Mutating an antibody Fv against a DUF3828 domain-containing protein

The target is a DUF3828 domain-containing protein from Acidobacteriota.

Target sequence: MIKAGRASLCAIIALCFFTSLWSQESADDSLPKVALVADNVGPRQIEELTSKSVPRDYAYAWKTMAEALEGNRPNLLGAYFTGFAKDNLVQRIADQKRTGIHTRYVDQGHKLEAIFYSPAGDAMQLRDRARLEIQIMDGSSVIHREQVNLQYLVLMTPGADRWLVRDLETTPEVHP

Starting antibody Fv, heavy chain (HC) and light chain (LC), each numbered sequentially along its own chain: VH: QVQLVQSGGGLVKPGGSLRLSCAASGFTSDFPFMSWIRQAPGKGLEWVSDIFPIVSRAEYADFVKGRLTISRDNVKNSMYLHMNSLRVEDTAVYYCARAFSKDSVWGQGTLVTVSA VL: EIVMTQSPGTLSLSPGETATLSCRASQMVKDNRLAWYQQRRGQAPRLLIYGASTRATDTPDRFRGSGSGTDFILTISRLEPEDFAVYYCQYIDKLILTFGQGTKLEIK

Co-folded model of the target and the binder:
């Protein structure tokens, strides 16, 4: 009786410890906040690891994009972007360079909803509702500042060790 | 490949109104801004206005402030120039353009004639 | 406000010659924001040069942009018939576009 009770208590305490450490692992204050809703995604059921890695990798994608757009540094994009999303952002940075501007994002959070997960687990389509402050900069001068609520249609595909953003398109808000 | 197709325009009397349209195909969702540029017959290019599509930022040349309004419809992937209180000196071909694209993306132009 | 002044207003040359077109800013400007456009008769303008000296996609290498500060030059070597057009310099500051008045390059 004593051995079974003590083992059960230790397992419960250890599990609570690990879950607490796990939940604090994503508390990087410089990282955009991403909340994933995947309750009814299909046809493939989302795995627990995927439900953690997708919002993490999407947050790093946004951090990377913000850094690339603020610094006019297209070479940063390959870490989290591929396909049309990467090509479009490279073109946007080229346009920024020609106009002498750059864009600063103050990321205020993303509500990310998974809407399709391929049977092979090699594509996920998502809807992102993003709250951002966008600043248009000419050198050190802020020439425009605006709070925006934007909706994106997102396609993510796995890379070697992370999910990559393959398509990122601003869309009108869709109401059920 | 981005293409810009313009419509609207025509003949109006001084004080009248028109809406010019610019429909885009092949646009990326986050391009930095679009411009309206005009050219009076036999004259040079003149910037009219631009809009930065991801935000509500619009700028206007001093000679059109208070009379022209630029807007965008992201569902139709279109940009509009709303023209009010038109004057004879507003007579020109009006171009929509994706400013500073390396591929020189300009619409075909739309003639606006303001005449009594 | 920055004013871009082009000279000459009209330049008459023959095919095979070299054209030199000038654009002067009313004050010091940043080179990376200066562009040159070509407009052939009956057509929309097209970008030739950006960043004062960088050729746009499909701009032939006979087109050369140079200069800095207040004085900018477009040089067109070995003129071809399709090069006889109007040329505009253009500057952007805080997303406000300023065009020069244009230089007409016409066949002598």
């Amino acid at each position: 009786m004593i051995k079974a009770g003590r083992a059960s208590l230790c397992a419960i305490i250890a599990l609570c410890f690990f879950t607490s450490l796990w939940s604090q692992e994503s508390a990087d204050d410089s990282l955009p906040k991403v909340a994933l809703v995947a309750d009814n995604v299909g046809p493939r059921q989302i795995e627990e690891l995927t439900s953690k890695s997708v919002p993490r990798d999407y947050a790093y994608a946004w951090k990377t994009m913000a850094e690339a757009l603020e610094g006019n540094r297209p070479n940063l994009l390959g870490a989290y972007f591929t396909g049309f999303a990467k090509d479009n952002l490279v073109q946007r940075i080229a346009d920024q360079k020609r106009t002498g501007i750059h864009t600063r994002y103050v990321d205020q959070g993303h509500k990310l909803e998974a809407i399709f997960y391929s049977p092979a687990g090699d594509a996920m389509q998502l809807r992102d509702r993003a709250r951002l402050e966008i600043q248009i900069m000419d050198g050190s001068s802020v020439i425009h500042r605006e709070q925006v609520n934007l909706q994106y249609l997102v396609l993510m595909t796995p890379g070697a060790d992370r999910w990559l953003v393959r398509d990122l398109e601003t869309t009108p808000e869709v109401h059920p | 490949q981005v293409q810009l197709v313009q419509s609207g325009g025509g003949l109006v009397k001084p004080g009248g109104s028109l809406r010019l349209s610019c429909a885009a195909s092949g646009f990326t969702s986050d391009f930095p801004f679009m411009s309206w540029i005009r050219q009076a017959p036999g004259k040079g290019l003149e910037w009219v206005s631009d809009i930065f599509p991801i935000v509500s930022r619009a700028e206007y040349a001093d000679f059109v402030k208070g009379r022209l309004t630029i807007s965008r419809d992201n569902v139709k992937n279109s940009m509009y120039l709303h023209m009010n209180s038109l004057r004879v000196e507003d007579t020109a071909v009006y171009y929509c353009a994706r400013a500073f694209s390396k591929d020189s993306v300009w619409g075909q132009g739309t003639l606006v004639t303001v005449s009594a | 406000e920055i004013v871009m002044t082009q000279s000459p207003g009209t330049l008459s040359l023959s095919p095979g010659e070299t054209a030199t077109l000038s654009c002067r800013a009313s004050q010091m400007v940043k080179d990376n924001r200066l562009a040159w456009y070509q407009q052939r008769r009956g057509q929309a303008p097209r970008l030739l040069i950006y960043g004062a000296s960088t050729r746009a996609t499909d701009t032939p290498d006979r087109f050369r942009g140079s200069g800095s500060g207040t004085d900018f030059i477009l040089t067109i070597s070995r003129l071809e018939p399709e090069d006889f057009a109007v040329y505009y310099c253009q500057y952007i500051d805080k997303l406000i576009l300023t065009f020069g008045q244009g230089t007409k390059l016409e066949i002598k």

Every structure and every outcome here is computed, not measured, so any predicted effect on binding may turn out to be wrong.

Problem 1: The starting Fv is the first reference. In its third heavy-chain loop, CDR-H3, the mutation HC Arg98→Tyr trades a long, positively charged side chain for a neutral aromatic one. What happens to the complex?

Solution: The variant ranks far worse, so the reference stays as it is. HC Arg98 forms a salt bridge with target Asp95. With Tyr the model settles on no trustworthy placement, leaving no new contacts to read. A likely reason is charge: Tyr cannot pair with an acidic residue as Arg does.

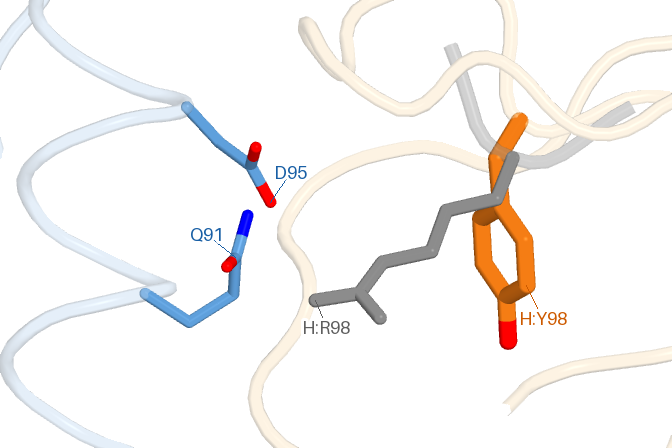
HC Arg98→Tyr, with the old side chain in gray, the new one in orange and target residues Gln91 and Asp95 in blue. Only one of the repeated predictions is pictured each time, with dashes for its possible hydrogen bonds; the text follows the consensus of the predictions, so the two can differ.

Problem 2: In CDR-H1, HC Phe31→Tyr adds a single hydroxyl to an aromatic ring. Does so small a mutation matter?

Solution: Yes. It ranks better, and Tyr31 becomes part of the reference. The contacts do not say why, since neither Phe31 nor Tyr31 holds a steady contact with the target. The differences lie in CDR-H3, where the backbone of HC Lys102 gains a hydrogen bond to target Asp95 while the backbone of HC Phe100 loses one to target Arg98.

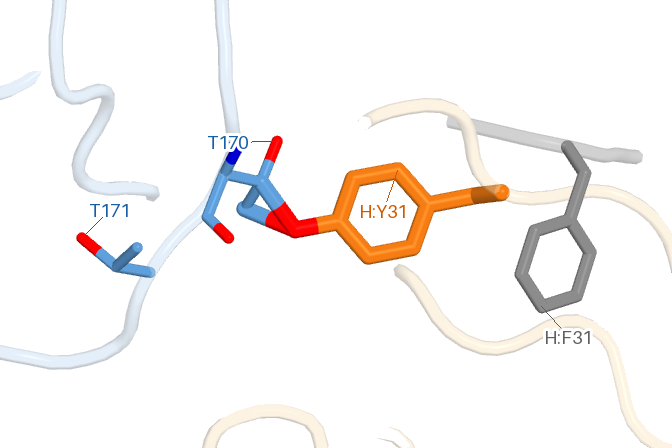
HC Phe31→Tyr, shown with target residues Thr170 and Thr171.

Problem 3: The light chain's CDR-L3 carries a lysine at position 94. How does LC Lys94→Thr, which is shorter and uncharged, compare with the reference?

Solution: It is expected to hurt, and Lys94 is retained. Lys94 packs against target Ile143, whereas Thr94 only grazes Thr99, Ile101, Asp138 and Ile143. The neighboring LC Leu95 also loses its packing on Ile143. New hydrogen bonds from HC Phe100 and HC Ser101 do not make up the difference. The shorter side chain probably has too little reach to replace what Lys offers.

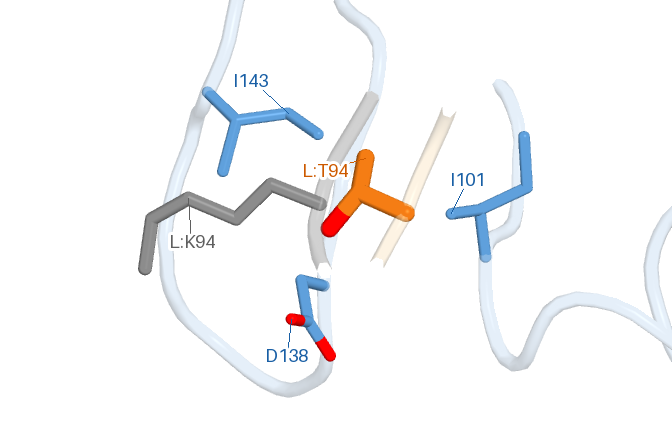
LC Lys94→Thr, shown with target residues Ile101, Asp138 and Ile143.

Problem 4: HC Ile54→Leu, in CDR-H2, exchanges two greasy side chains of equal size but different branching. Is the difference felt?

Solution: Hardly. The two rank about the same, and the reference keeps Ile. Ile54 packs on target Ile134; Leu54 does too and adds Leu150. Both side chains are nonpolar, which presumably is what this nonpolar patch asks for.

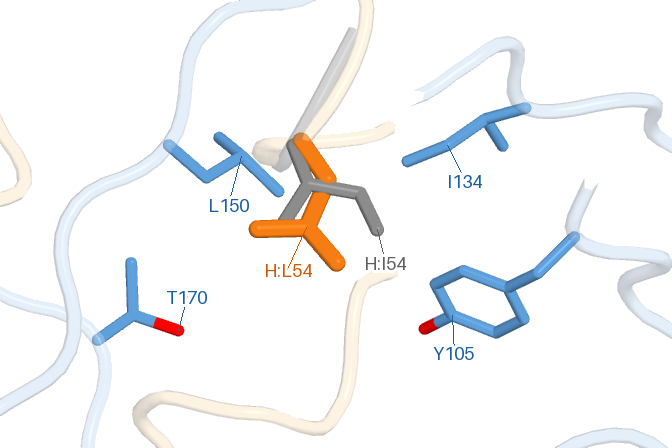
HC Ile54→Leu, shown with target residues Tyr105, Ile134, Leu150 and Thr170.

Problem 5: LC Leu95→Asp, in CDR-L3, puts a negative charge where there was a nonpolar side chain. Can the interface accept it?

Solution: The mutation is predicted to destabilize the complex severely, and Leu95 remains. In the reference, Leu95 packs against target Ile143. The Asp variant yields no reliable pose, so its own contacts are unknown. A charged group is probably a poor partner for an isoleucine.

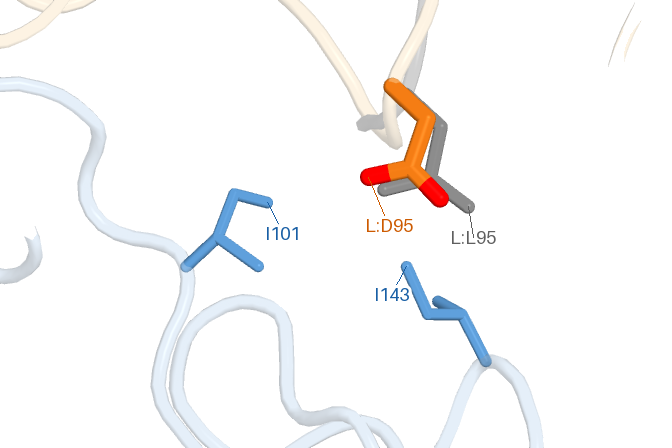
LC Leu95→Asp, laid onto the earlier design's pose, with target residues Ile101 and Ile143.

Problem 6: Back in CDR-H2, HC Val55→His replaces a compact nonpolar side chain with a larger, polar ring. Target His144 and Glu146 are close by. Is His a good match for them?

Solution: Predicted affinity is much lower, and the mutation is dropped. Val55 packs on target Ile134, His144 and Glu146, while the His variant has no dependable pose. Both size and polarity changed, so this trial alone cannot say which of them matters.

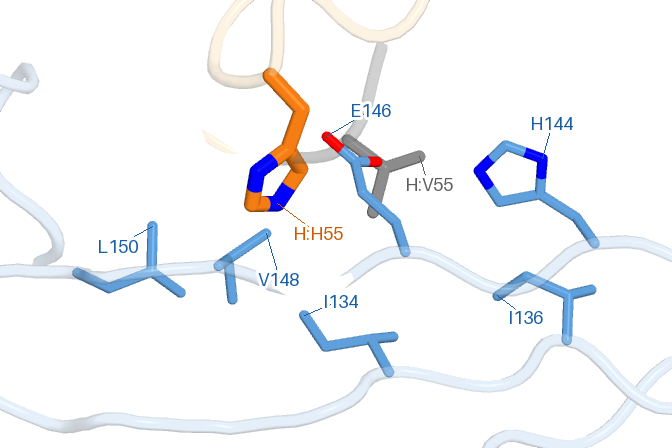
HC Val55→His, shown with target residues Ile134, Ile136, His144, Glu146, Val148 and Leu150.

Problem 7: HC Tyr31, in CDR-H1, can be made larger still. What does Tyr31→Trp do?

Solution: It ranks worse, so Tyr31 stays in the reference. This happens even though Trp31 packs on target Gln91 and Asp95, where Tyr31 has no steady contact. Meanwhile the HC Lys102 backbone loses its hydrogen bond to Asp95, and LC Arg33 loses one to the backbone of Thr99. The bulk of Trp may cost more elsewhere than its own packing returns.

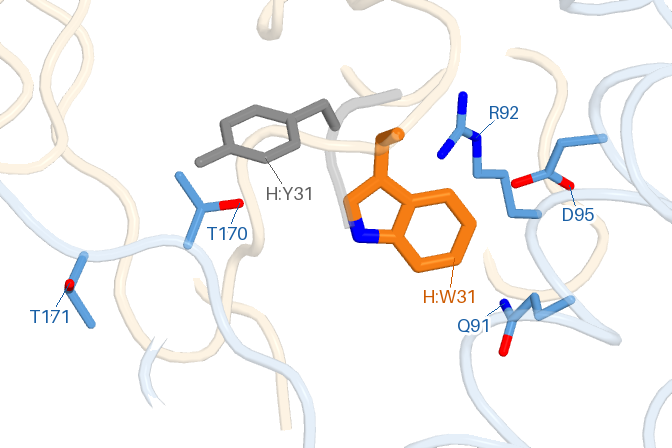
HC Tyr31→Trp, shown with target residues Gln91, Arg92, Asp95, Thr170 and Thr171.

Problem 8: HC Val55→Thr revisits a CDR-H2 position with a side chain of nearly the same size as Val, but carrying a hydroxyl. Is that closer match tolerated?

Solution: No, it ranks far worse, and Val55 is kept. Again the packing on target Ile134, His144 and Glu146 is replaced by a variant with no trustworthy pose. Because Thr is so close to Val in size, polarity looks like the shared fault of Thr and His here, though that remains an inference.

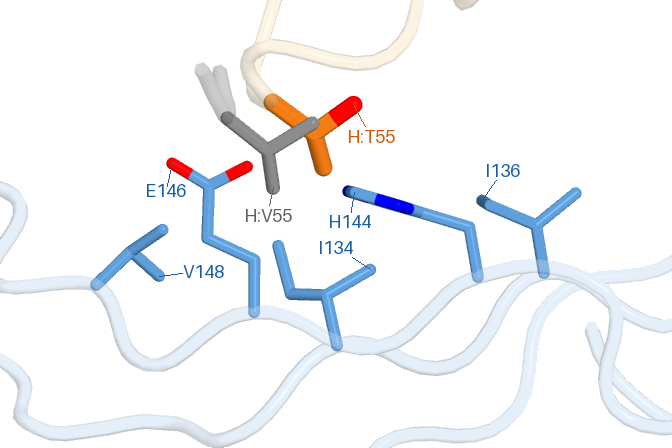
HC Val55→Thr, shown with target residues Ile134, Ile136, His144, Glu146 and Val148.

Problem 9: In CDR-L1, LC Asn32→Gln keeps the same amide group on a slightly longer side chain. What follows?

Solution: Almost nothing in the ranking, which is about level with the reference; Asn32 stays. Asn32 lightly touches target Lys97, Arg98, Thr99 and Gly100, and Gln32 touches only the first two. The pose does shift. LC Arg33 loses its salt bridge with target Asp138 and its hydrogen bond to the Thr99 backbone, while HC Asp30 gains packing on Thr170 and HC Phe52 on Ile101. These gains and losses may roughly cancel.

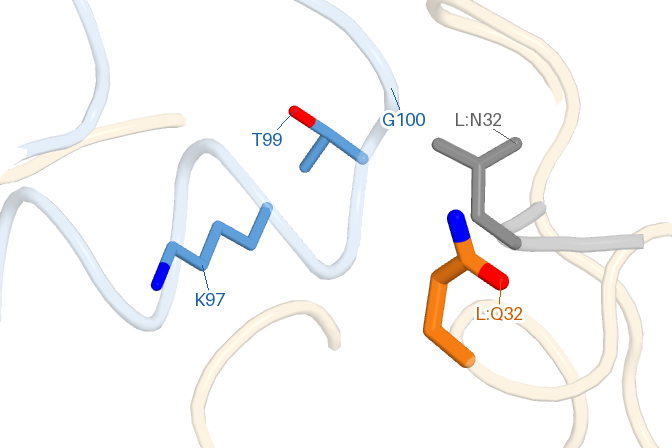
LC Asn32→Gln, shown with target residues Lys97, Thr99 and Gly100.

Problem 10: HC Asp30→Glu, in CDR-H1, preserves the negative charge and lengthens the side chain. Is it an even trade?

Solution: It is not; the mutation is expected to hurt, and Asp30 remains. On paper Glu30 looks richer, since it keeps the salt bridge with target Arg92 and adds packing and a hydrogen bond to Tyr152. But the pose shifts, and the HC Lys102 backbone loses its hydrogen bond to Asp95. The added length may disturb the fit, although the contacts do not settle the matter.

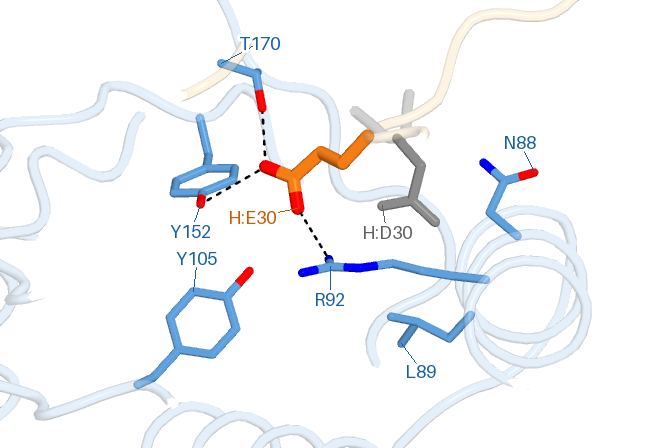
HC Asp30→Glu, shown with target residues Asn88, Leu89, Arg92, Tyr105, Tyr152 and Thr170.

Problem 11: At the end of CDR-H2, HC Arg57→Tyr gives up a positive charge for an aromatic ring. Which does the target prefer?

Solution: Tyr is predicted to stabilize the complex, and it joins the reference. Arg57 makes a hydrogen bond to the backbone of target Ile143 and packs on His144. Tyr57 gives up that bond but packs on Ile136, Ile143 and His144. An aromatic ring likely suits the two isoleucines better than a charged group does. HC Tyr31 also now packs on Tyr105 and hydrogen-bonds to Tyr152.

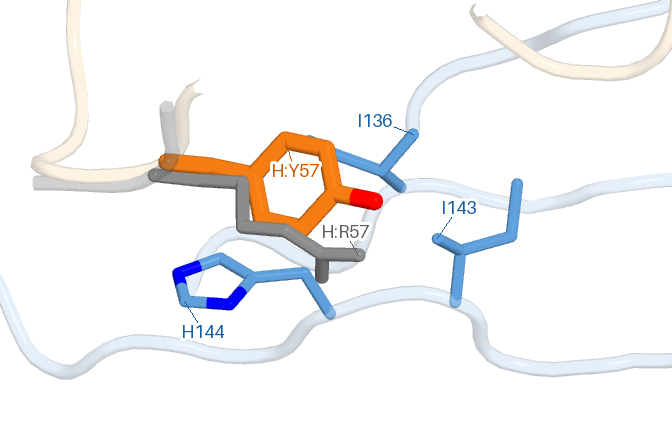
HC Arg57→Tyr, shown with target residues Ile136, Ile143 and His144.

Problem 12: The same kind of exchange is possible in CDR-L1, with LC Arg33→Tyr. Does it go the same way?

Solution: Here predicted affinity is much lower, and Arg33 is retained. Arg33 has a salt bridge with target Asp138, hydrogen bonds to the backbones of Thr99 and Gly100, and packing on both. Tyr33 keeps only packing, on Arg98, Thr99 and Gly100. LC Lys94 picks up a salt bridge with Asp138, yet the ranking does not recover. Losing a positive charge beside an acidic residue is a plausible cause.

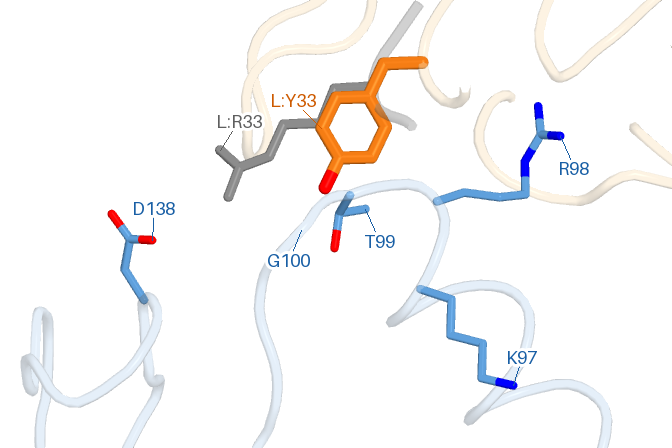
LC Arg33→Tyr, shown with target residues Lys97, Arg98, Thr99, Gly100 and Asp138.

Problem 13: HC Asp103→Glu, late in CDR-H3, again lengthens an acidic side chain without changing its charge. How does it fare?

Solution: It ranks worse, and the reference keeps Asp103. That residue only brushes target Gln91, and Glu103 has no steady contact at all. Packing is also lost in CDR-H1 and next to it: HC Phe27 on Asn88, HC Tyr31 on Tyr105 and HC Phe33 on Ile101. How one extra carbon leads to these losses is not evident from the contacts.

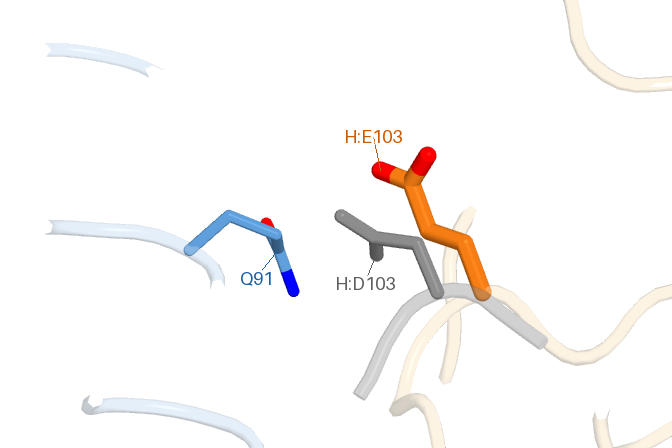
HC Asp103→Glu, shown with target residue Gln91.

Problem 14: Next door, HC Lys102→Asn swaps a long charged side chain for a short, neutral, polar one. Better or worse?

Solution: Better, and Asn102 enters the reference. Lys102 packs on target Ala94, and its backbone hydrogen-bonds to Asp95. Asn102 loses both but forms a hydrogen bond to Gln91, a pairing of polar, uncharged residues that may fit this spot well. Nearby, HC Phe33 gains packing on Asp95 and Gln96, while HC Tyr31 gives up Arg92 and Tyr105 and packs on Thr170.

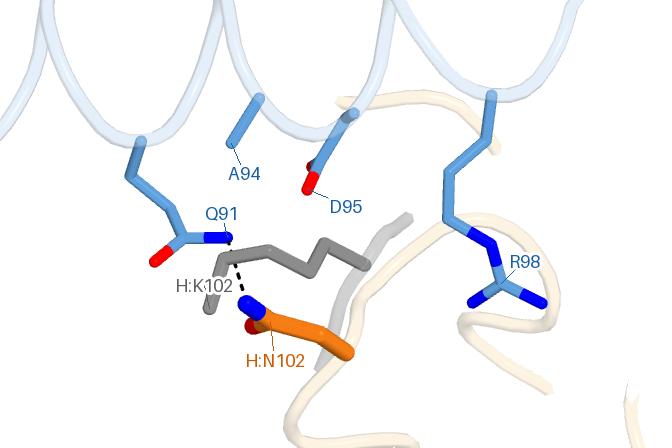
HC Lys102→Asn, shown with target residues Gln91, Ala94, Asp95 and Arg98.

Problem 15: HC Ser101→Ala removes one hydroxyl from CDR-H3. Can the loop spare it?

Solution: Apparently not: the variant ranks far worse, and Ser101 stays. The backbone of Ser101 hydrogen-bonds to target Arg98, while Ala101 merely skims Asp95 and Arg98. Ala has a backbone too, so the missing hydroxyl does not directly explain the lost bond. The size of the drop goes beyond what the contacts show.

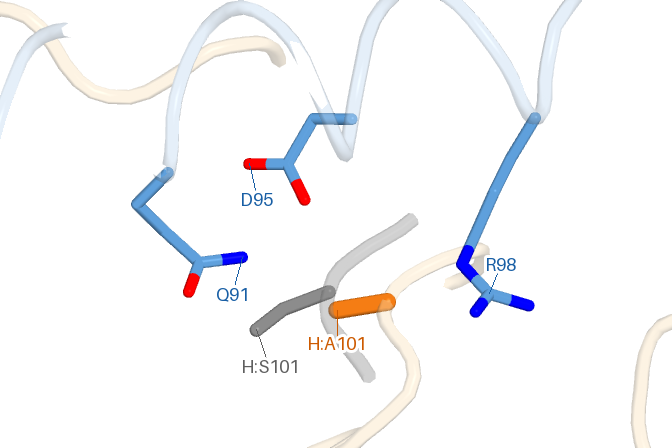
HC Ser101→Ala, shown with target residues Gln91, Asp95 and Arg98.

The overall best design is therefore the starting Fv with HC Phe31→Tyr, Arg57→Tyr and Lys102→Asn. It ranks far better than the start, and its modelled interface is confident.

Final design: VH: QVQLVQSGGGLVKPGGSLRLSCAASGFTSDYPFMSWIRQAPGKGLEWVSDIFPIVSYAEYADFVKGRLTISRDNVKNSMYLHMNSLRVEDTAVYYCARAFSNDSVWGQGTLVTVSA VL: EIVMTQSPGTLSLSPGETATLSCRASQMVKDNRLAWYQQRRGQAPRLLIYGASTRATDTPDRFRGSGSGTDFILTISRLEPEDFAVYYCQYIDKLILTFGQGTKLEIK

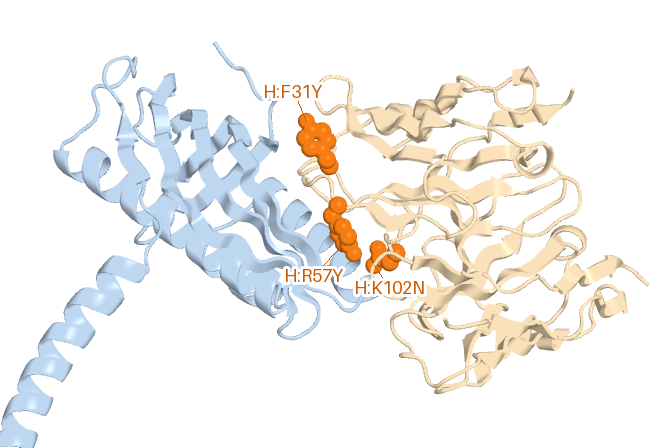
The whole final complex, with the target in pale blue, the binder in pale orange and the side chains that differ from the start as orange spheres.

What does this target want from a binder? The predictions favor a nonpolar CDR-H2 against its strands. HC position 54 accepts Ile or Leu, position 55 wants Val rather than His or Thr, and position 57 does better with Tyr than with Arg. In CDR-H1, Tyr at 31 is favored over both Phe and Trp, and Asp at 30 over the longer Glu.

CDR-H3 faces a more polar helix. Asn at 102 is favored over Lys, Ser at 101 over Ala, and Asp at 103 over Glu. Arg at 98 is favored over Tyr, plausibly for its charge near target Asp95, though that was tried only in the starting design.

On the light chain, the predictions favor Arg at 33 and Lys at 94 near target Asp138. In the final model only Lys94 holds the salt bridge, so the exact role of Arg33 is less certain. Position 95 favors Leu over Asp, while Asn and Gln at 32 are about equal.

The things to avoid, then, are polar side chains at HC 55, an acidic one at LC 95, and the loss of positive charge at LC 33. Extra contacts are no guarantee either: Trp31 and Glu30 both gained some and still ranked worse.